# Editing a minibinder against ribonuclease P protein component 2

The target is ribonuclease P protein component 2 from unclassified Candidatus Micrarchaeota.

Target sequence: MKPTMRFKQRYILFEVNGNENASLTEKEVRDFIFESLLSFFGEEGFARLAFKLISYDNNKKRGILRCERSIVGQFIASFALCGGIGGKNARIECLQTSGTIRKLASEVKKASSQAKP

Starting binder sequence: PSKKEMRRILNRLERMLEEALRRAKASEEPDERLIMRIKAFISLVRWFKRNVNKPSFNLAKAEEASRAIDAFLKAIQ

Backbone model:
Amino acid sequence: MKPTMRFKQRYILFEVNGNENASLTEKEVRDFIFESLLSFFGEEGFARLAFKLISYDNNKKRGILRCERSIVGQFIASFALCGGIGGKNARIECLQTSGTIRKLASEVKKASSQAKP
Amino acid sequence: PSKKEMRRILNRLERMLEEALRRAKASEEPDERLIMRIKAFISLVRWFKRNVNKPSFNLAKAEEASRAIDAFLKAIQ
């Protein structure tokens, strides 16, 4: 057995931006992520990629995704290339990626201290 | 577009994205989110190139993505 050939996970911190983001539910965000991934990777690729929405803070409109490390770039690109969620002025922007959730929490604090009102 | 035309477009986009990445990294104050986005687009373009000859490849989706990437490159230049 070659344990070093195991799948490695990556975490993506994302934010839902746009003046219609308050009208979106966690389910709508999750469904959009699912549809975007199916569009780029197909059903077979999606099933093998271990995608999971780890958390979504509806007040801050921020969430954490977990996925296979090899496809992080495709996730980020698909979100950047897609139109608004559900036809609304609301879009996913990837803020940071990390091998651990702890590092994402640190980067969120840093980003918040730089944020404009 | 034909598969041949799509490969030509993807090759051009990859070169432009690689140049954009070099410029972004060389900036006096590099924008890490911009760099992350450019790297992501390179990854997607390379994935398209690896898959363009497969029967199930979605040329329409690749064309749509290519146009959006091209618009992005013009916006940052």

All structures and binding outcomes described here are computational predictions, not measurements.

## 1. Met36Leu/Ala68Gly

The first step, Met36Leu/Ala68Gly, performs about as well in silico as the starting binder. On binder helix 2, Met36 rests against target Ile76 and Cys94, whereas the shorter leucine keeps only Ile76. On helix 3, position 68 grazes target Leu81 as either alanine or glycine. Neither edit is kept.

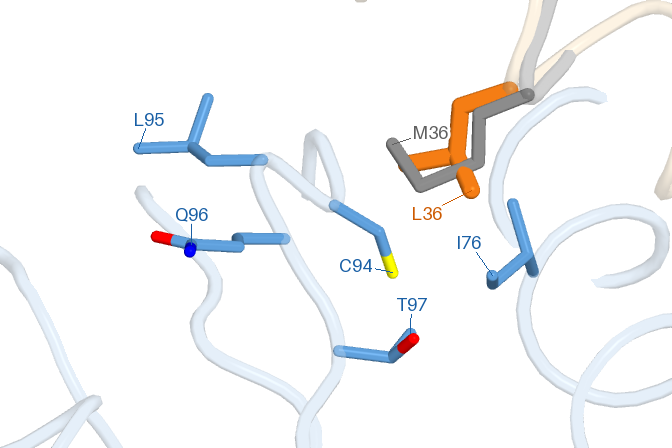
Met36Leu, with the old side chain in gray, the new one in orange, and target Ile76 and Cys94 to Thr97 in blue. Throughout, dashed lines are the polar contacts of just the one model drawn; some don't hold up in repeat predictions, and the text doesn't count them.

## 2. Leu44Tyr/Ile69Phe

Leu44Tyr/Ile69Phe underperforms the start by a wide margin. Binder Leu44 on helix 2 originally meets target Ala77, and Ile69 on helix 3 meets target Leu81. The variant cannot be placed reliably on the target. Aromatic rings may be too bulky for these close nonpolar contacts, though either edit could be responsible.

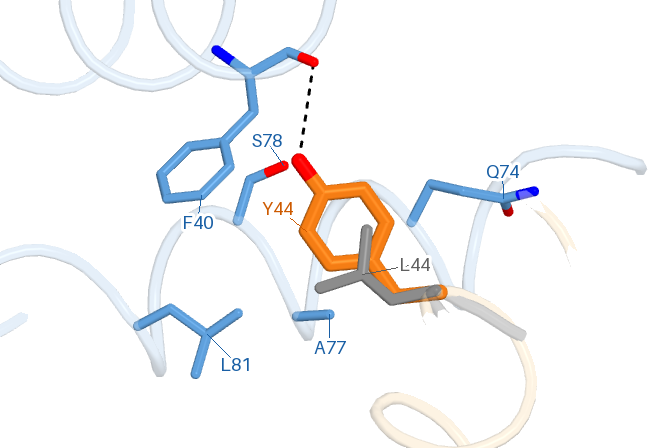
Leu44Tyr among target Phe40, Gln74, Ala77, Ser78 and Leu81.

## 3. Ala40Asn/Ser43Asp

With Ala40Asn/Ser43Asp, the binder underperforms severely in silico. On helix 2, Ala40 originally nestles against target Gly73, Ile76 and Ala77, while Ser43 touches Gly73 and hydrogen-bonds to target Gln74. No dependable binding mode remains, plausibly because larger polar groups are costly to bury against this tight, mostly nonpolar patch.

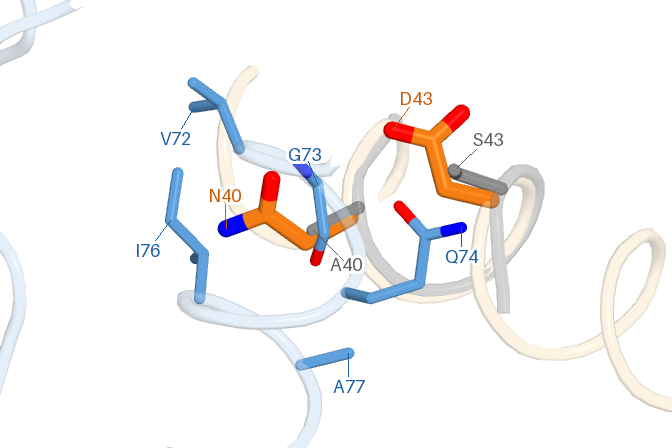
Ala40Asn/Ser43Asp overlaid on the earlier pose, near target Gly73, Gln74, Ile76 and Ala77.

## 4. Arg33Glu/Ile69Ala

Arg33Glu/Ile69Ala also greatly underperforms the start, and its placement is uncertain. Arg33, on binder helix 2, forms a salt bridge with target Glu93 and lies against target Leu95. Glutamate could turn that attraction into repulsion, while alanine at 69 shortens a side chain that reaches target Leu81. The two effects cannot be separated.

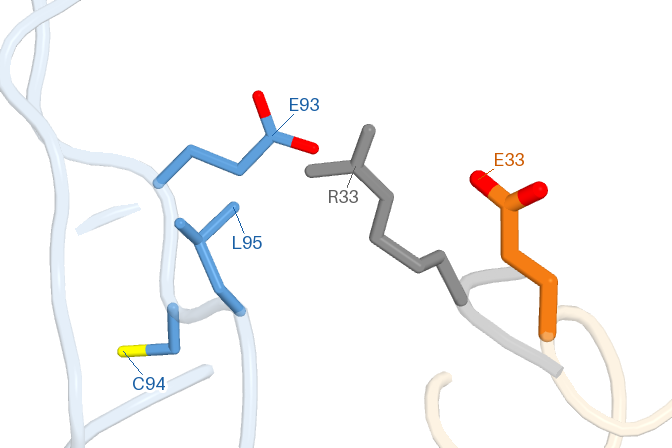
Arg33Glu beside target Glu93, Cys94 and Leu95.

## 5. Arg37Glu/Phe41Leu

The starting design far outperforms Arg37Glu/Phe41Leu in silico. On helix 2, Arg37 only brushes target Ala80 and Glu93, but Phe41 covers target Ala77, Ala80 and Leu81. The variant has no convincing docked arrangement, which could reflect the lost aromatic surface, a new negative charge near Glu93, or both.

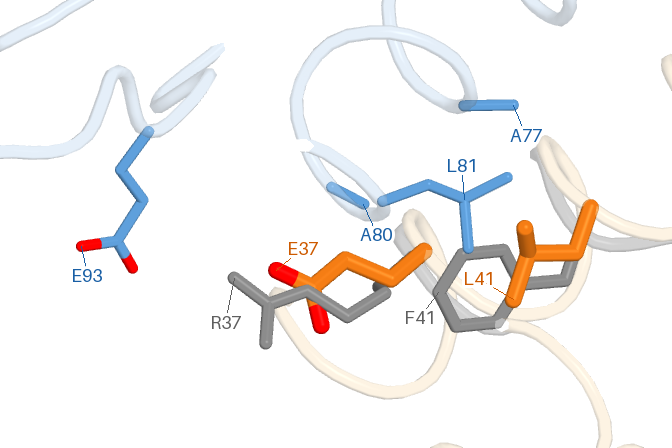
Arg37Glu/Phe41Leu with target Ala77, Ala80, Leu81 and Glu93.

## 6. Met36Leu/Lys61Tyr

Met36Leu/Lys61Tyr underperforms heavily, leaving the binder's position unresolved. In the start, Met36 contacts target Ile76 and Cys94, and Lys61 on helix 3 hydrogen-bonds to target Ser39 while leaning on target Phe40. Since Leu36 is tolerated in step 1, suspicion falls on the rigid tyrosine, which may not reproduce both of lysine's contacts.

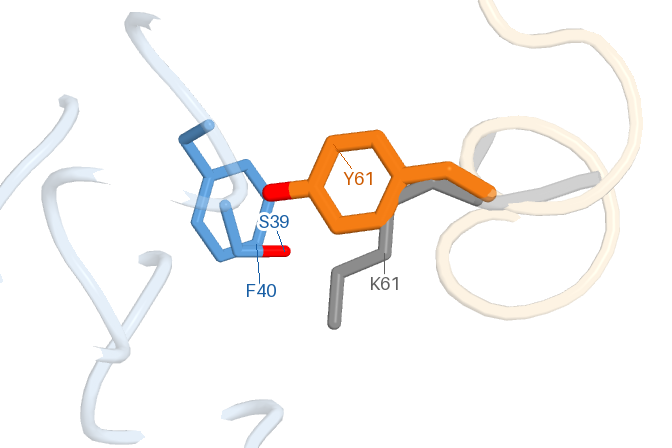
Lys61Tyr superimposed on the earlier pose, with target Ser39 and Phe40.

## 7. Lys61His/Ala65Val

Lys61His/Ala65Val underperforms the start in silico. Histidine may be too short to replace Lys61 at target Ser39 and Phe40, and valine adds bulk on helix 3 where Ala65 skims target Leu81. The new contacts are unknown because the variant's placement is unreliable.

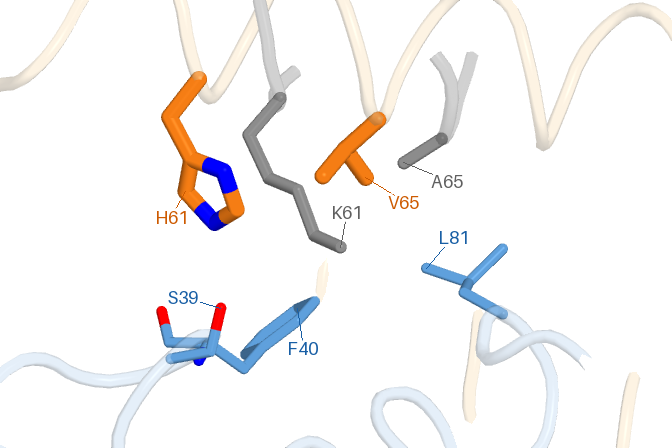
Lys61His/Ala65Val alongside target Ser39, Phe40 and Leu81.

## 8. Asn58Asp

On its own, Asn58Asp underperforms the start. This binder loop position makes no lasting contact with the target as either residue. Elsewhere, binder Leu44 gains a contact with target Leu81, so the contacts do not explain the decline.

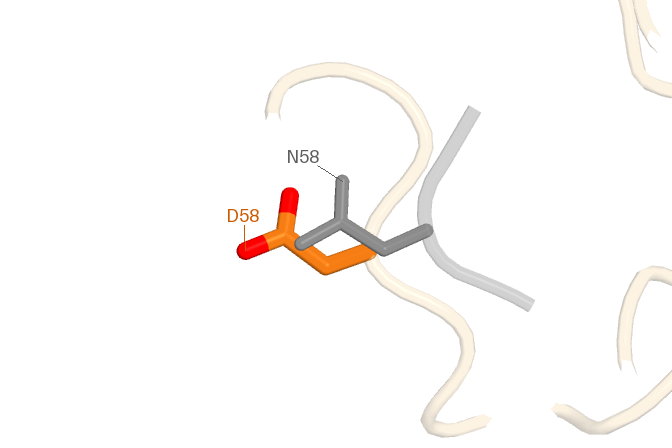
Asn58Asp, with no target residue near enough to be shown.

## 9. Lys61Glu

The single edit Lys61Glu underperforms drastically in silico. Where lysine engages target Ser39 and Phe40, glutamate yields no trustworthy complex. With steps 6 and 7, this suggests that the site favors a long, flexible chain ending in a positively charged hydrogen-bond donor. The start remains the best design so far.

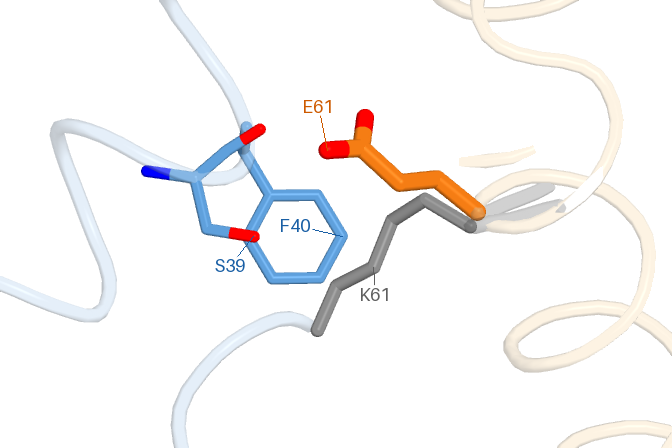
Lys61Glu laid over the earlier pose, beside target Ser39 and Phe40.

## 10. Met36Leu/Trp47Met

Met36Leu/Trp47Met outperforms the start in silico and becomes the best design so far. Leu36 retains methionine's contacts with target Ile76 and Cys94 and adds Gln96. Further along helix 2, Trp47 only grazes target Phe40 and Gln74, whereas the flexible Met47 settles against Gln74. Binder Arg33 gains a salt bridge to target Glu15, although it also approaches the like-charged target Arg62.

Met36Leu brings no gain with a different partner in step 1, which hints that Met47 matters, but neither edit is isolated. Both are carried forward.

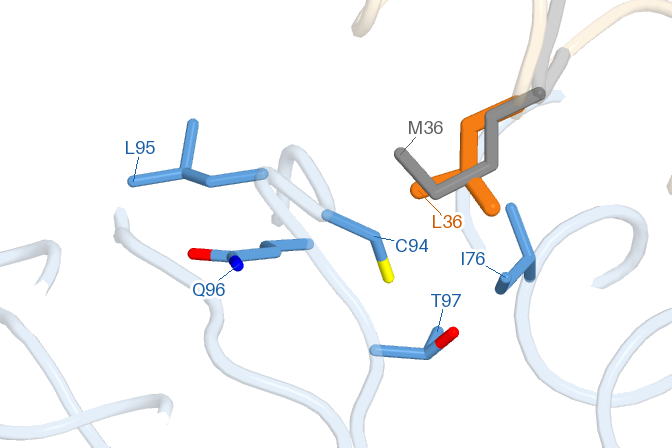
Met36Leu with target Ile76, Cys94, Leu95, Gln96 and Thr97.

## 11. Leu36Met/Phe41His

Leu36Met/Phe41His strongly underperforms the best design so far and has no well-defined position on the target. Leu36, which contacts target Ile76, Cys94 and Gln96, merely reverts to a residue the start accommodates. Histidine is therefore the likelier cause, its polar ring being a poor substitute for phenylalanine over target Ala77, Ala80 and Leu81.

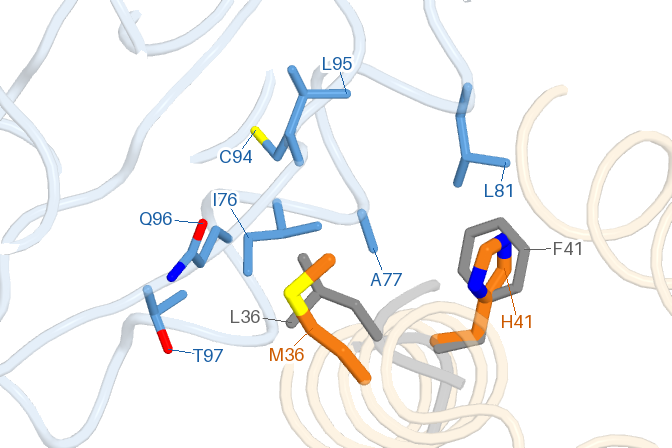
Leu36Met/Phe41His near target Ile76, Ala77, Leu81 and Cys94 to Thr97.

## 12. Ile69Glu

The Ile69Glu variant underperforms in silico. Binder Ile69 now touches target Leu81 only lightly, and glutamate makes no persistent target contact. Even at this margin a nonpolar side chain seems preferable, perhaps because it also supports the binder's own fold.

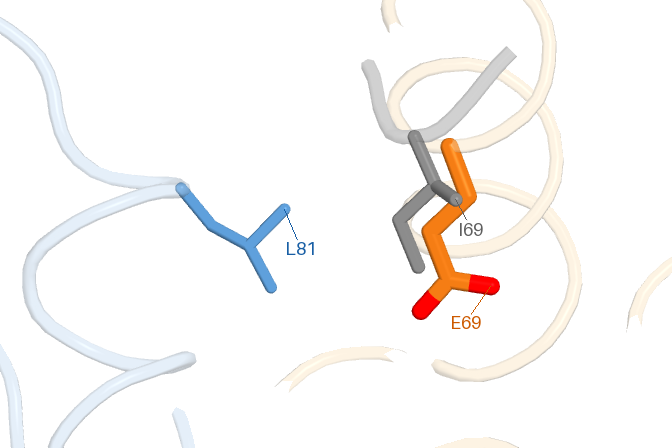
Ile69Glu next to target Leu81.

## 13. Ala40Met/Leu44Tyr

Ala40Met/Leu44Tyr underperforms by a large margin. Before editing, binder Ala40 fits against target Gly73, Ile76 and Ala77, and Leu44 against target Phe40 and Ala77. Afterwards no credible pose emerges. As in steps 2 and 3, larger side chains probably hold helix 2 away from the target helix.

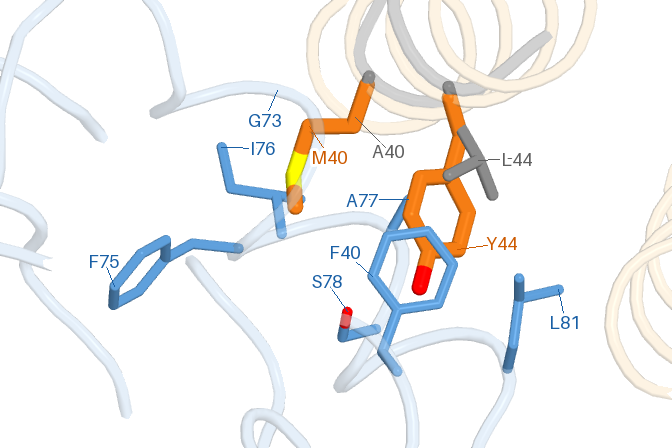
Ala40Met/Leu44Tyr overlaid on the earlier pose, with target residues including Phe40, Gly73, Ile76 and Ala77.

## 14. Ser43Thr

Ser43Thr underperforms the best design so far in silico. Both residues sit against target Gly73, but the variant loses the contact between binder Lys61 and target Phe40. The added methyl group may shift the binder enough to loosen that separate site.

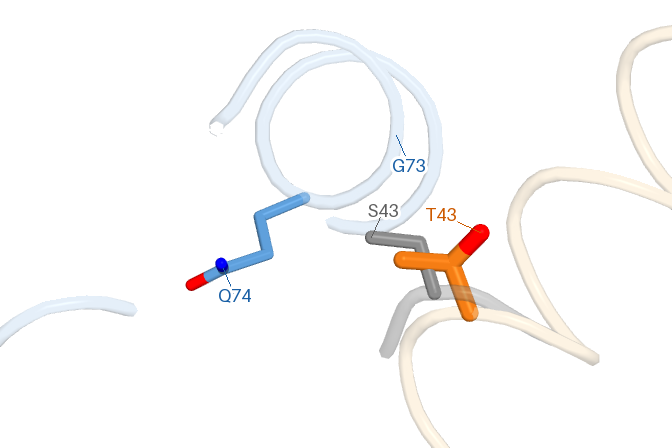
Ser43Thr beside target Gly73 and Gln74.

## 15. Leu36Trp

With Leu36Trp, the design underperforms severely and can no longer be positioned with confidence. Leucine lies against Ile76 on the target helix and Cys94 and Gln96 on the neighboring strand. This space accepts leucine or methionine but apparently not a broad, rigid indole.

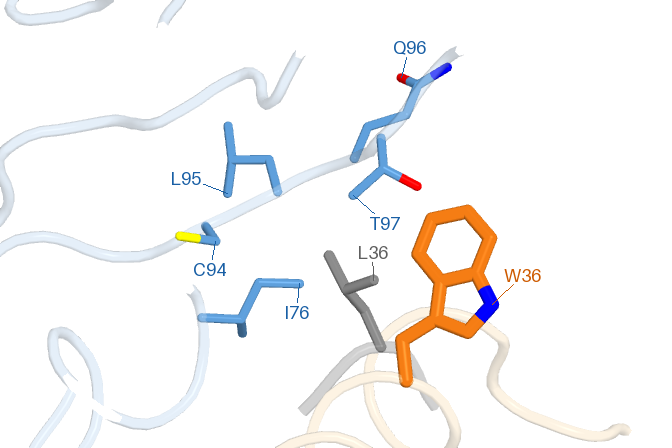
Leu36Trp facing target Ile76 and Cys94 to Thr97.

## 16. Arg37Leu/Asn58Asp

Arg37Leu/Asn58Asp outperforms the best design so far in silico, and both edits are kept. Arg37 rests on target Ala80, whereas Leu37 lightly touches Ala80 and Ile76. Loop position 58 still makes no stable target contact. Binder Lys61 gains a hydrogen bond to the backbone of target Ser39 but loses its contact with target Phe40.

Because Asn58Asp alone underperforms in step 8, leucine may supply the benefit by better matching its nonpolar neighbors. That earlier test uses a different background, however, so the inference is tentative.

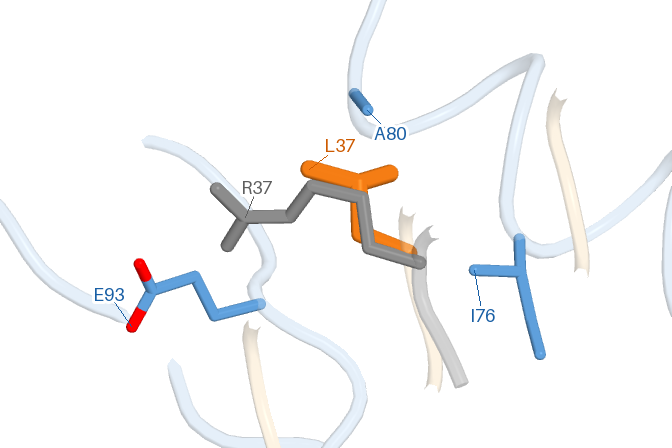
Arg37Leu with target Ile76, Ala80 and Glu93.

## 17. Met47Leu/Ala65Val

In silico, Met47Leu/Ala65Val is roughly level with the best design so far. Leu47 preserves methionine's contact with target Gln74, and Val65 sits more fully against target Leu81 than alanine does. The extra contact brings no clear advantage, and the pair is not adopted.

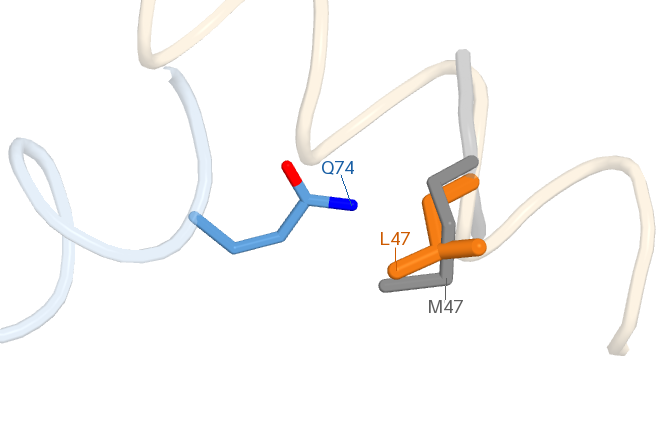
Met47Leu beside target Gln74.

## 18. Ala68Gly

Ala68Gly outperforms the best design so far in silico and is retained. Binder position 68 only brushes target Leu81 before and after, so the contacts leave the gain unexplained. Glycine usually destabilizes helices, and this edit gives no net improvement when paired in step 1, so its benefit may depend on context.

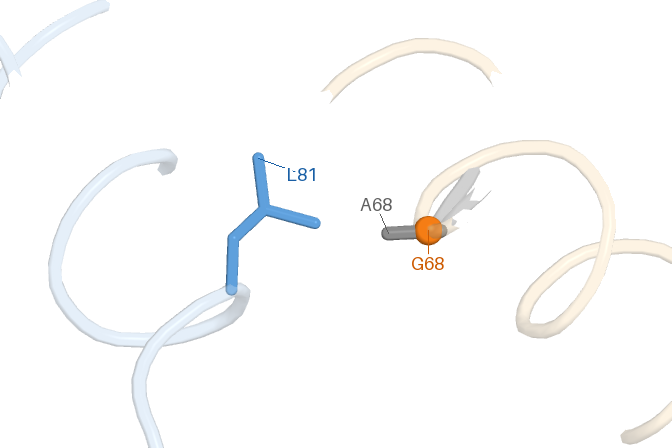
Ala68Gly near target Leu81.

## What the target favors in a binder

The best design overall is Met36Leu/Arg37Leu/Trp47Met/Asn58Asp/Ala68Gly. It far outperforms the start in silico, and its interface is predicted with confidence.

Final binder sequence: PSKKEMRRILNRLERMLEEALRRAKASEEPDERLILLIKAFISLVRMFKRNVNKPSFDLAKAEEASRGIDAFLKAIQ

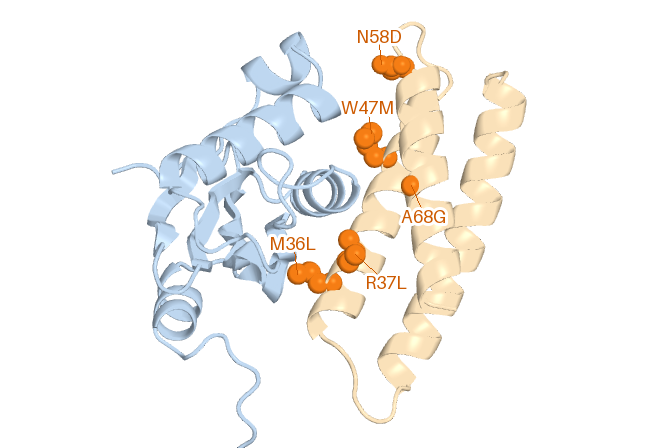
The final complex, with the target in pale blue, the binder in pale orange and side chains that differ from the start as orange spheres.

The predictions favor a closely fitted nonpolar face on binder helix 2. A small Ala40 lies against target Gly73 and Ile76, aromatic Phe41 covers target Ala77, Ala80 and Leu81, and aliphatic Leu44 spans target Phe40 and Ala77. Medium-sized hydrophobic residues extend this face: Leu36 meets target Ile76, Cys94, Gln96 and Thr97, and Leu37 meets target Ala80. At position 47, methionine and apparently leucine are acceptable.

Long, positively charged side chains are favored at both ends of the interface. Binder Arg33 lies on target Leu95 and forms salt bridges with target Glu15 and Glu93, despite nearby Arg62. Binder Lys61 hydrogen-bonds to the backbone of target Ser39 and again rests on target Phe40.

Single edits indicate that the predictions disfavor tryptophan at binder position 36, threonine at 43, and glutamate at 61 or 69. Paired edits argue, less directly, against enlarging positions 40 and 44, replacing Phe41, or placing acidic residues at 33 and 37 near target Glu93.